# Replacements in a minibinder against HPr

The target was the phosphocarrier protein HPr from Halanaerobium.

Target sequence: MRVLEIKLENKSGLHARPASQFVSECQSFEAKIEVEKEGQTVNGKSIMSLMTLGASYGDSIKVKAEGKDEEIAVKKLKNLIKTFK

Starting binder sequence: QSIMSALVDHVAELPESDADDARFARDLGNDMRRAGISIAGMKRQVRDFARRNPGADQDAVERLLRIVDRA

A model of the two together, with the target as the first chain:
């Protein structure tokens, strides 16, 4: 299992277009992807579940990947999150 | 906040673009299939929500219905 901890520095956090992009990217990996904020964990491959997390500008989140491509998953998801505006 | 309210708010915040609608439709469709929710069933829930909440963003509701049709 690999864990990425990152602060959301974009205006929308994980809402709207950033959320859609994040979910689409997560779905490209074999690894199980979970996102945690303040003790709440949701499926990173589910747009409906992700919306319940409420991850906003300034929040710290943990992205947890577990599977054969877990290393690539956290690397690519980190790069993606850094591109959010 | 109910899931229907969250869906409407999400759509209201999406850029007005076919590409963003298509991406959301794909991702929502994947969720619906995993949960066993049909397109007709989801549309019924969205319409029921709109009926119970006449103050809801009607443009977002209509856009969500179109997105569900593509899911």
């Amino acid at each position: 299992m690999r864990v990425l901890e990152i602060k959301l520095e974009n205006k929308s956090g994980l809402h709207a277009r950033p959320a859609s992009q994040f979910v689409s990217e997560c779905q490209s990996f074999e690894a199980k992807i979970e996102v945690e904020k303040e003790g709440q964990t949701v499926n990173g491959k589910s747009i409906m579940s992700l919306m319940t997390l409420g991850a906003s500008y300034g929040d710290s989140i943990k992205v947890k990947a577990e599977g054969k491509d877990e290393e690539i998953a956290v690397k690519k998801l980190k790069n993606l999150i850094k591109t959010f505006k | 906040q109910s899931i229907m309210s969250a869906l409407v708010d999400h759509v209201a915040e999406l850029p007005e673009s076919d590409a963003d609608d298509a991406r959301f439709a794909r991702d929502l469709g994947n969720d619906m299939r995993r949960a066993g929710i049909s397109i007709a069933g989801m549309k019924r829930q969205v319409r029921d929500f709109a009926r119970r909440n006449p103050g809801a963003d009607q443009d977002a509701v209509e856009r969500l219905l179109r997105i569900v049709d593509r899911a």

All structures and outcomes here were computed from predicted interfaces, not measured.

## Mutant 1

The starting binder took three replacements: arginine 26 to lysine, asparagine 30 to glutamine and aspartate 31 to isoleucine. Arg26 and Asn30 had hydrogen-bonded to target Ser24 and Gln27 respectively, and Asp31 to target Ser46 and the backbone of Ile47 and Met48. Predicted binding was greatly diminished. No reliable pose emerged, possibly because isoleucine cannot accept hydrogen bonds.

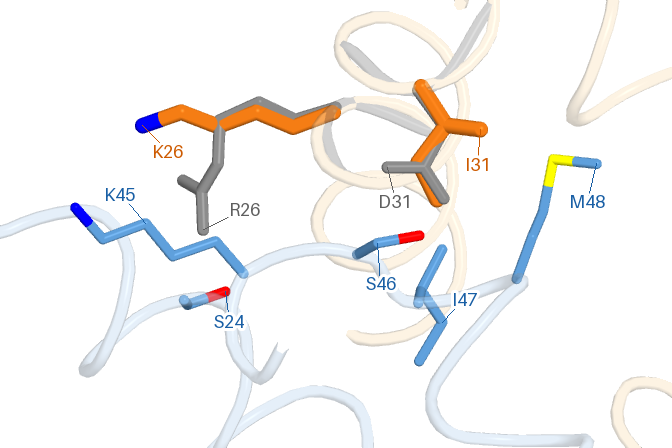
Aspartate 31 to isoleucine and arginine 26 to lysine on the earlier pose, with old side chains gray, new ones orange and target residues, including Ser24 and Ser46, blue. Throughout, dashed lines are the polar contacts of just the one model drawn; the text goes by what most predictions agree on, which may be fewer bonds.

## Mutant 2

This mutant combined glutamate 13 to glutamine, aspartate 31 to leucine and methionine 42 to isoleucine. Glu13 had grazed target His15 and Ala16, while Asp31 and Met42 had both contacted target Met48. The prediction was that binding weakened sharply. The binder's placement was uncertain, and losing Asp31's hydrogen bonds was again a plausible cause.

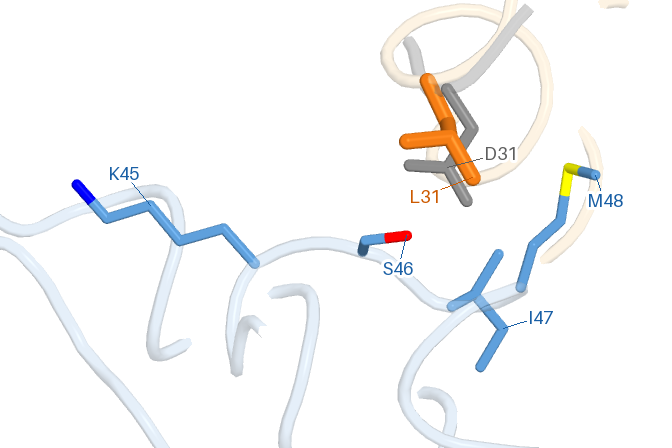
Aspartate 31 to leucine, overlaid on the earlier pose near target Ser46, Ile47 and Met48.

## Mutant 3

The replacements were alanine 6 to valine and phenylalanine 24 to methionine. Ala6 had brushed target Met51, and Phe24 had rested against target Ile47. The pair registered as a large predicted regression from the current lead. No dependable complex formed. Valine may have crowded the interface, or flexible methionine may have substituted poorly for the ring.

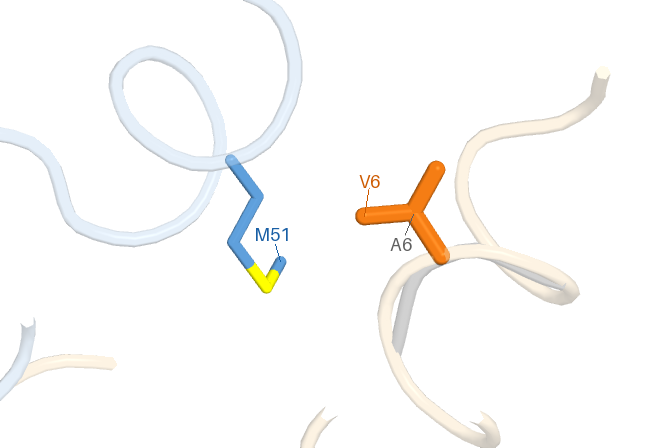
Alanine 6 to valine, overlaid on the earlier pose beside target Met51.

## Mutant 4

Histidine 10 to phenylalanine accompanied arginine 23 to glutamine. His10 had touched target Ala16 and Met51 and hydrogen-bonded to Ser20, which binder Arg23 also contacted. With these replacements, the modelled complex seemed about as tightly bound, and the lead was retained.

Phe10 reached target His15, Ala16, Ala19, Ile47 and Met51, and Gln23 hydrogen-bonded to target Ser24. Binder Arg26 lost its bond to that serine, and Pro15 left target Arg17. Broader nonpolar packing may have offset those losses.

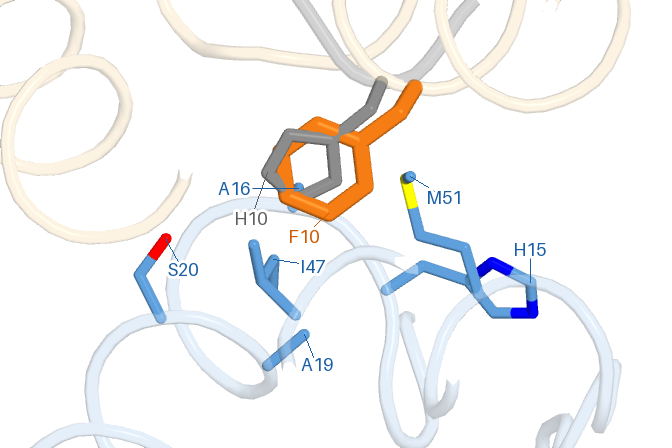
Histidine 10 to phenylalanine among target Ala16, Ala19, Ile47 and Met51.

## Mutant 5

Next came leucine 14 to lysine and aspartate 31 to serine. Leu14 had lain against target Ala16, and Asp31 had bonded around target Ser46. My read of the prediction was a probable loss in affinity. The pose was unresolved. Serine offers less reach than aspartate, and lysine might have been repelled by target Arg17.

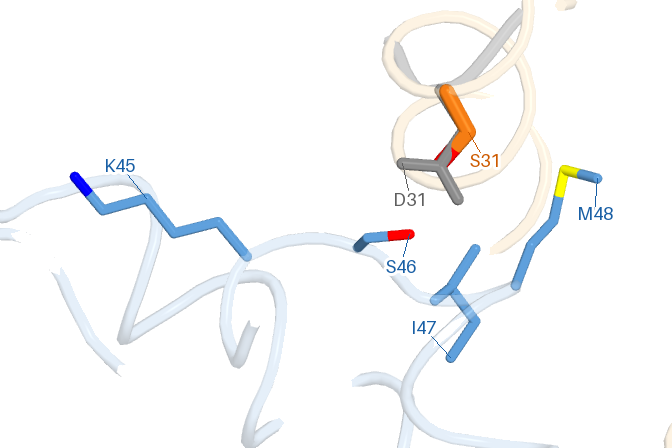
Aspartate 31 to serine, placed on the earlier pose near target Ser46, Ile47 and Met48.

## Mutant 6

The second helix received phenylalanine 24 to threonine, aspartate 27 to histidine and aspartate 31 to leucine. All three originals had contacted target Ile47, with Asp27 also touching Val23 and hydrogen-bonding to Ser24 on the target. This variant lost much of its predicted affinity. It had no convincing pose, perhaps because three successive helical turns were disturbed together.

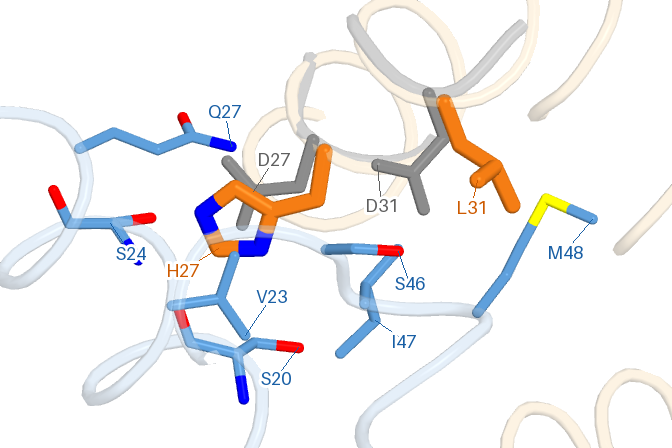
Aspartate 31 to leucine and aspartate 27 to histidine on the earlier pose, near target Ser24, Ser46 and Ile47.

## Mutant 7

Here arginine 23 to glutamine, leucine 28 to phenylalanine and aspartate 31 to tyrosine were examined. Arg23 had touched target Ser20, and the other two target Met48. Computed binding was severely diminished. No trustworthy placement remained, and two added rings may have overcrowded that methionine while removing Asp31's bonds.

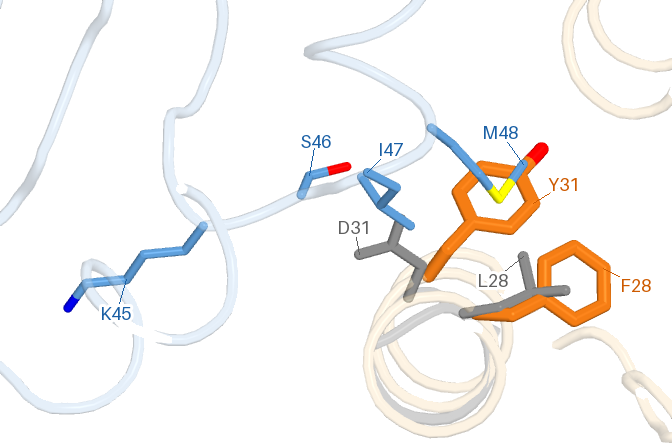
Aspartate 31 to tyrosine and leucine 28 to phenylalanine on the earlier pose, near target Ser46 and Met48.

## Mutant 8

Aspartate 20 to asparagine was paired with methionine 42 to leucine. Asp20 had formed a salt bridge with target Arg17, and Met42 had leaned on target Met48. My guess from the modelling was that binding weakened. The geometry was uncertain. Neutral asparagine cannot keep a salt bridge, although the leucine could also have contributed.

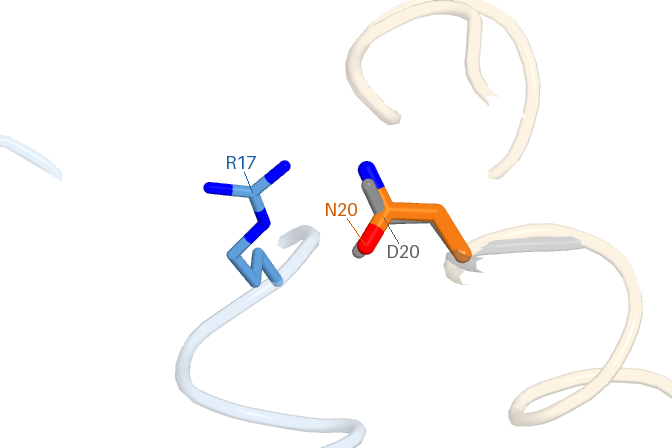
Aspartate 20 to asparagine, overlaid on the earlier pose beside target Arg17.

## Mutant 9

Isoleucine 3 to valine and methionine 42 to glutamine altered two residues that had packed against target Met48. The predicted result was essentially no change from the current lead, which stayed. Val3 kept that contact, while Gln42 only skimmed it. Binder Ala6 gained target Met51, and Pro15 lost target Arg17. This edge of the interface appeared tolerant.

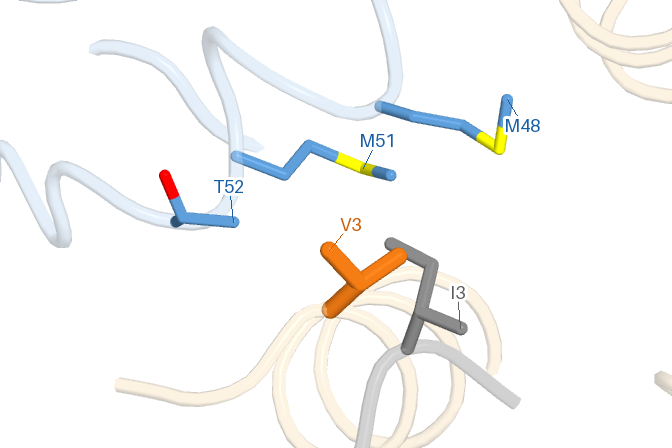
Isoleucine 3 to valine beside target Met48, Met51 and Thr52.

## Mutant 10

The replacements were aspartate 20 to tryptophan, aspartate 27 to asparagine and aspartate 31 to serine. These acids had engaged target Arg17, Ser24 and Ser46 respectively. The modelled complex seemed far more loosely bound. No clear pose survived, plausibly because the salt bridge and Asp31's bonds were disrupted together.

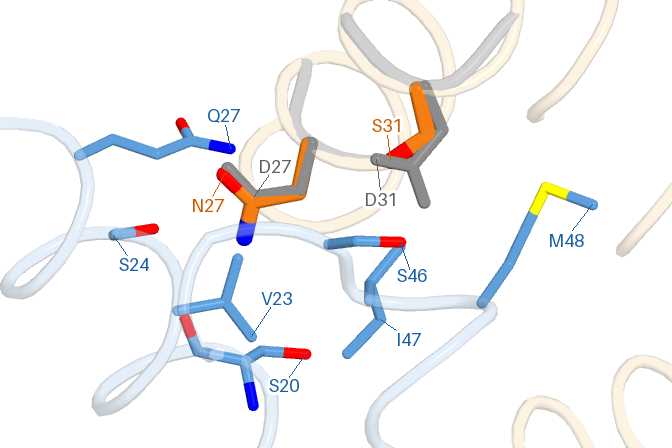
Aspartate 31 to serine and aspartate 27 to asparagine on the earlier pose, near target Ser24 and Ser46.

## Mutant 11

This mutant carried alanine 6 to valine, leucine 7 to asparagine and serine 17 to valine. Leu7 had packed against target Met51, while Ala6 and Ser17 had just grazed target Met51 and Arg17 respectively. I read the prediction as a large loss in affinity. Placement was unreliable. Polar asparagine may suit the methionine poorly, though Val6, shared with mutant 3, was also suspect.

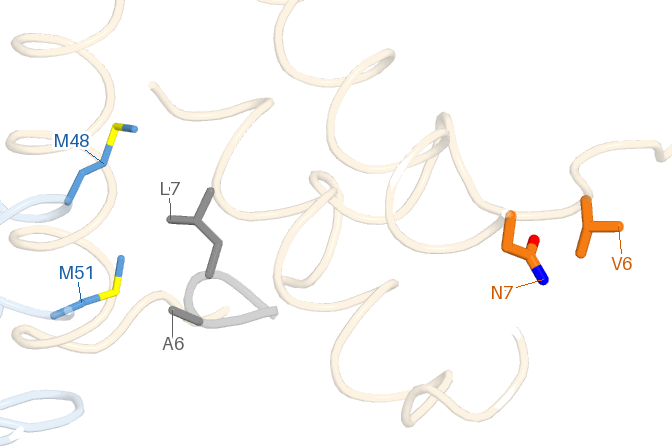
Leucine 7 to asparagine and alanine 6 to valine on the earlier pose, near target Met48 and Met51.

## Mutant 12

Proline 15 to glycine joined arginine 23 to tyrosine and aspartate 31 to threonine. The originals had contacted target Arg17, Ser20 and the Ser46 region respectively. The variant roughly kept its predicted affinity and was not carried forward.

It sat differently, with Tyr23 against target Gln27 and Lys45, Thr31 against target Met48, and Gly15 making no lasting contact. Asp31 therefore seemed important to the original pose, but dispensable in this one.

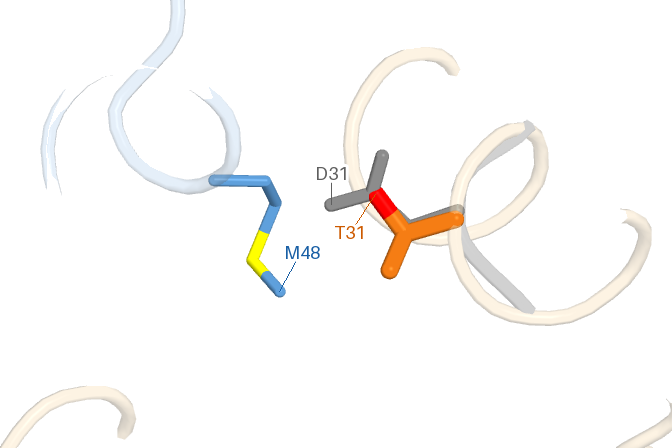
Aspartate 31 to threonine beside target Met48, with the old binder laid onto the new pose.

## Mutant 13

Here histidine 10 to phenylalanine and valine 68 to isoleucine were examined. His10 had contacted target Ala16, Ser20 and Met51, while Val68 had no regular target partner. Predicted binding was enhanced, and this mutant became the current lead.

Phe10 traded the serine hydrogen bond for packing across target Ala16, Ala19, Ile47 and Met51, and binder Arg23 gained target Ser24. The ring probably suited this nonpolar patch, a benefit that Gln23 may have masked in mutant 4. Ile68 stayed off the interface, but an indirect contribution could not be excluded.

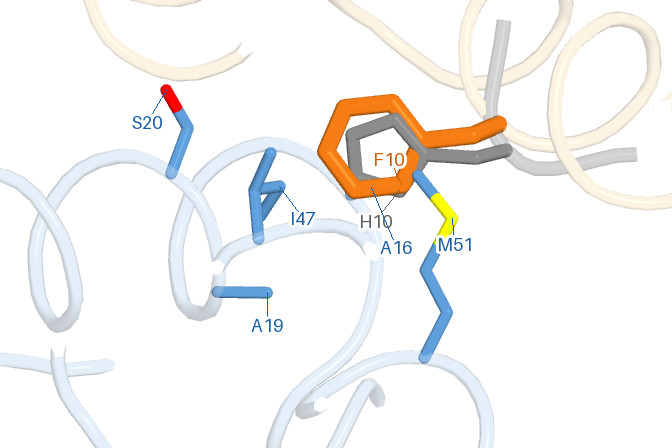
Histidine 10 to phenylalanine with target Ala16, Ala19, Ser20, Ile47 and Met51.

## Mutant 14

The new lead received leucine 14 to phenylalanine and proline 15 to asparagine. Both loop residues had rested on target Arg17. The modelling suggested that binding weakened. Phe14 reached target Ala16, Arg17 and Ser20, but Asn15 scarcely met Arg17. Binder Arg23 lost target Gln21, and Phe24 lost target Met51, so the altered loop may have shifted neighbouring packing.

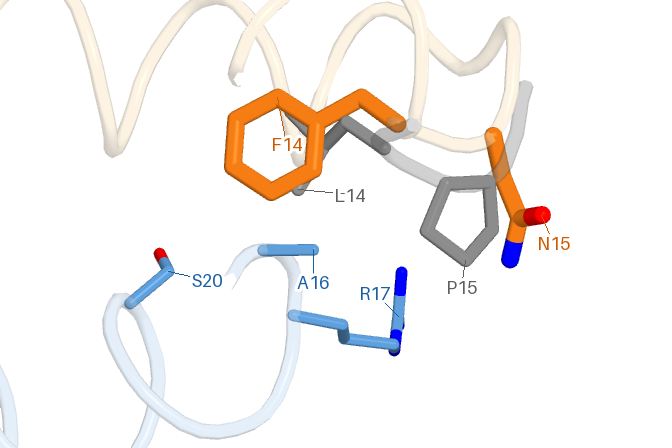
Leucine 14 to phenylalanine and proline 15 to asparagine near target Ala16, Arg17 and Ser20.

## Mutant 15

Phenylalanine 24 to leucine came with arginine 26 to glutamine. Phe24 had covered target Ile47 and Met51, and Arg26 had hydrogen-bonded to target Ser24. This was a predicted regression from the current lead. Leu24 retained only Ile47, and Gln26 had no stable contact. Binder Leu14 gained target Ala16, while Arg23 lost target Gln21. Both smaller side chains may have lacked reach.

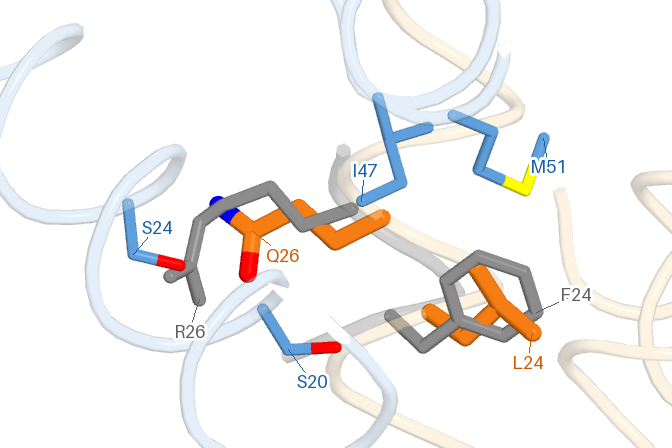
Phenylalanine 24 to leucine and arginine 26 to glutamine near target Ser24, Ile47 and Met51.

## Mutant 16

The replacements were leucine 14 to tyrosine, leucine 28 to isoleucine and arginine 34 to tyrosine. Leu14 had touched target Arg17, Leu28 target Met48, and Arg34, faintly, target Lys45 and Ser46. With them, the computed complex seemed more loosely bound.

Tyr14 moved to target Ala16, Ile28 only brushed target Ile47 and Met48, and Tyr34 found no steady partner. The binder's first helix gained contacts while Pro15 and Arg23 lost some, suggesting an unfavourable shift in packing.

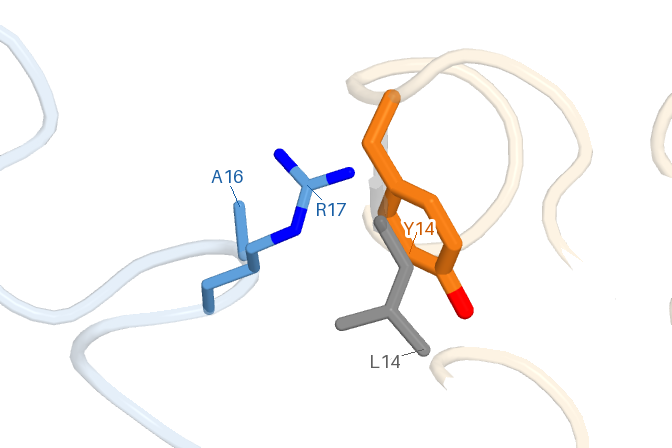
Leucine 14 to tyrosine beside target Ala16 and Arg17.

## Mutant 17

This mutant combined phenylalanine 10 to valine, leucine 14 to valine and arginine 26 to glutamate. Phe10 had covered the target's nonpolar patch, Leu14 had touched target Arg17, and Arg26 had bonded to target Ser24. My read was a steep loss in predicted affinity. No credible pose emerged. The valines may have left gaps, and the charge reversal could also have mattered.

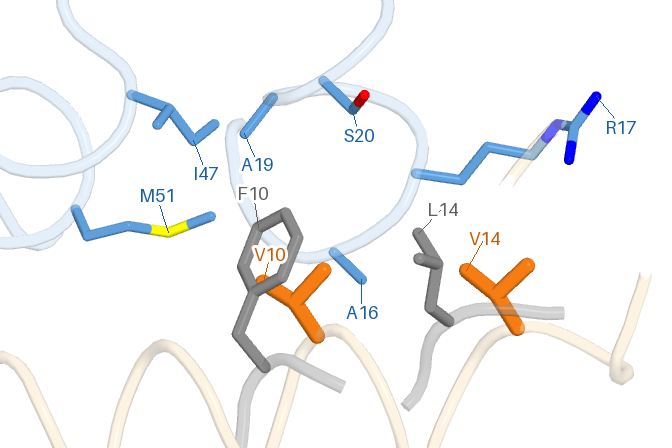
Phenylalanine 10 to valine and leucine 14 to valine near target Ala16, Arg17, Ile47 and Met51.

## Mutant 18

Serine 5 to glutamate, serine 17 to glycine and aspartate 27 to leucine were made together. Ser5 had lacked a steady contact, Ser17 had grazed target Arg17, and Asp27 had touched target Val23 and Ile47 while bonding to Ser24. The variant gained greatly in predicted affinity and became the current lead.

Leu27 packed against target Ser20, Val23, Ser24 and Ile47, while Glu5 and Gly17 made no persistent contact. Binder Leu14 regained target Ala16, and Arg23 approached the like-charged target Arg17. Leucine plausibly avoided the cost of burying a charge beside nonpolar residues, although no mutant isolated it.

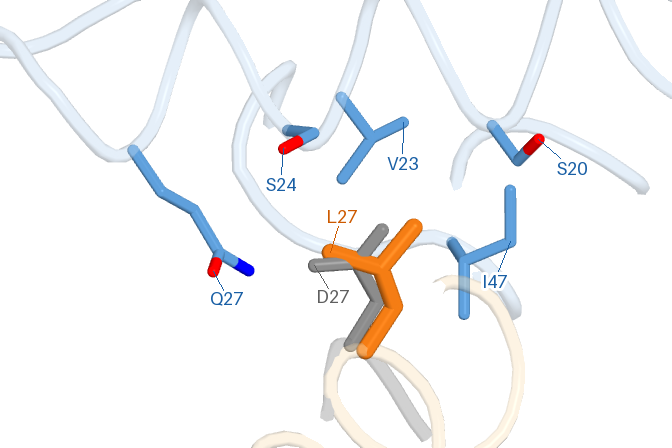
Aspartate 27 to leucine among target Ser20, Val23, Ser24 and Ile47.

## Mutant 19

Here aspartate 20 to glutamine and arginine 23 to serine were examined. Asp20 had paired with target Arg17. Arg23, near that same charge, had hydrogen-bonded to target Ser20 and touched Gln21 and Ser24. Predicted binding was greatly diminished.

Gln20 hardly reached target Arg17, Ser23 lost steady contact, and binder Leu14 left target Ala16 and Arg17. These losses apparently outweighed any relief of repulsion.

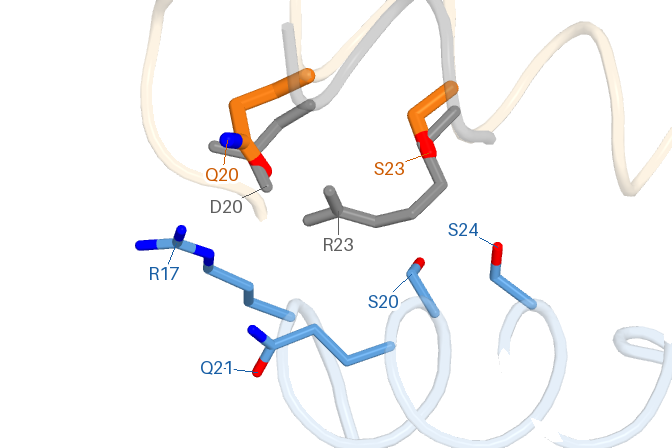
Arginine 23 to serine and aspartate 20 to glutamine near target Arg17, Ser20, Gln21 and Ser24.

## The final design and what the predictions favored

Mutant 18 was best overall, with far stronger predicted binding than the start. It carried Phe10 and Ile68 from mutant 13, plus Glu5, Gly17 and Leu27.

Final sequence: QSIMEALVDFVAELPEGDADDARFARLLGNDMRRAGISIAGMKRQVRDFARRNPGADQDAVERLLRIIDRA

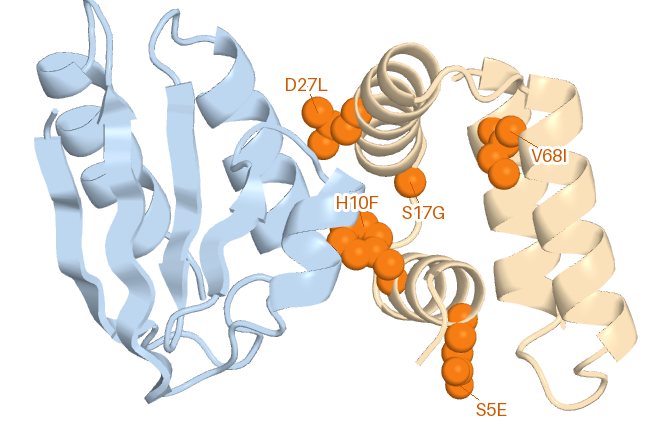
The final complex, with the target pale blue, the binder pale orange and side chains differing from the start as orange spheres.

The predictions favored broad nonpolar cover of target Ala16, Ala19, Val23, Ile47, Met48 and Met51. The binder supplied it with rings at 10 and 24 and leucines at 7, 27 and 28, while positions 3 and 42 tolerated some change.

Around that patch, they favored binder Asp31 bonding to target Ser46 and the adjoining backbone, and binder Asp20, Leu14 and Pro15 meeting target Arg17. Long arginines at binder 23 and 26 reached target Ser20 and Ser24.

Because replacements always came in groups, the cautions remained inferences. The predictions disfavored removing the binder's acids at 20 or 31 in this pose, shrinking residues 10, 23, 24 or 26, and placing valine at 6 or an aromatic ring at 14.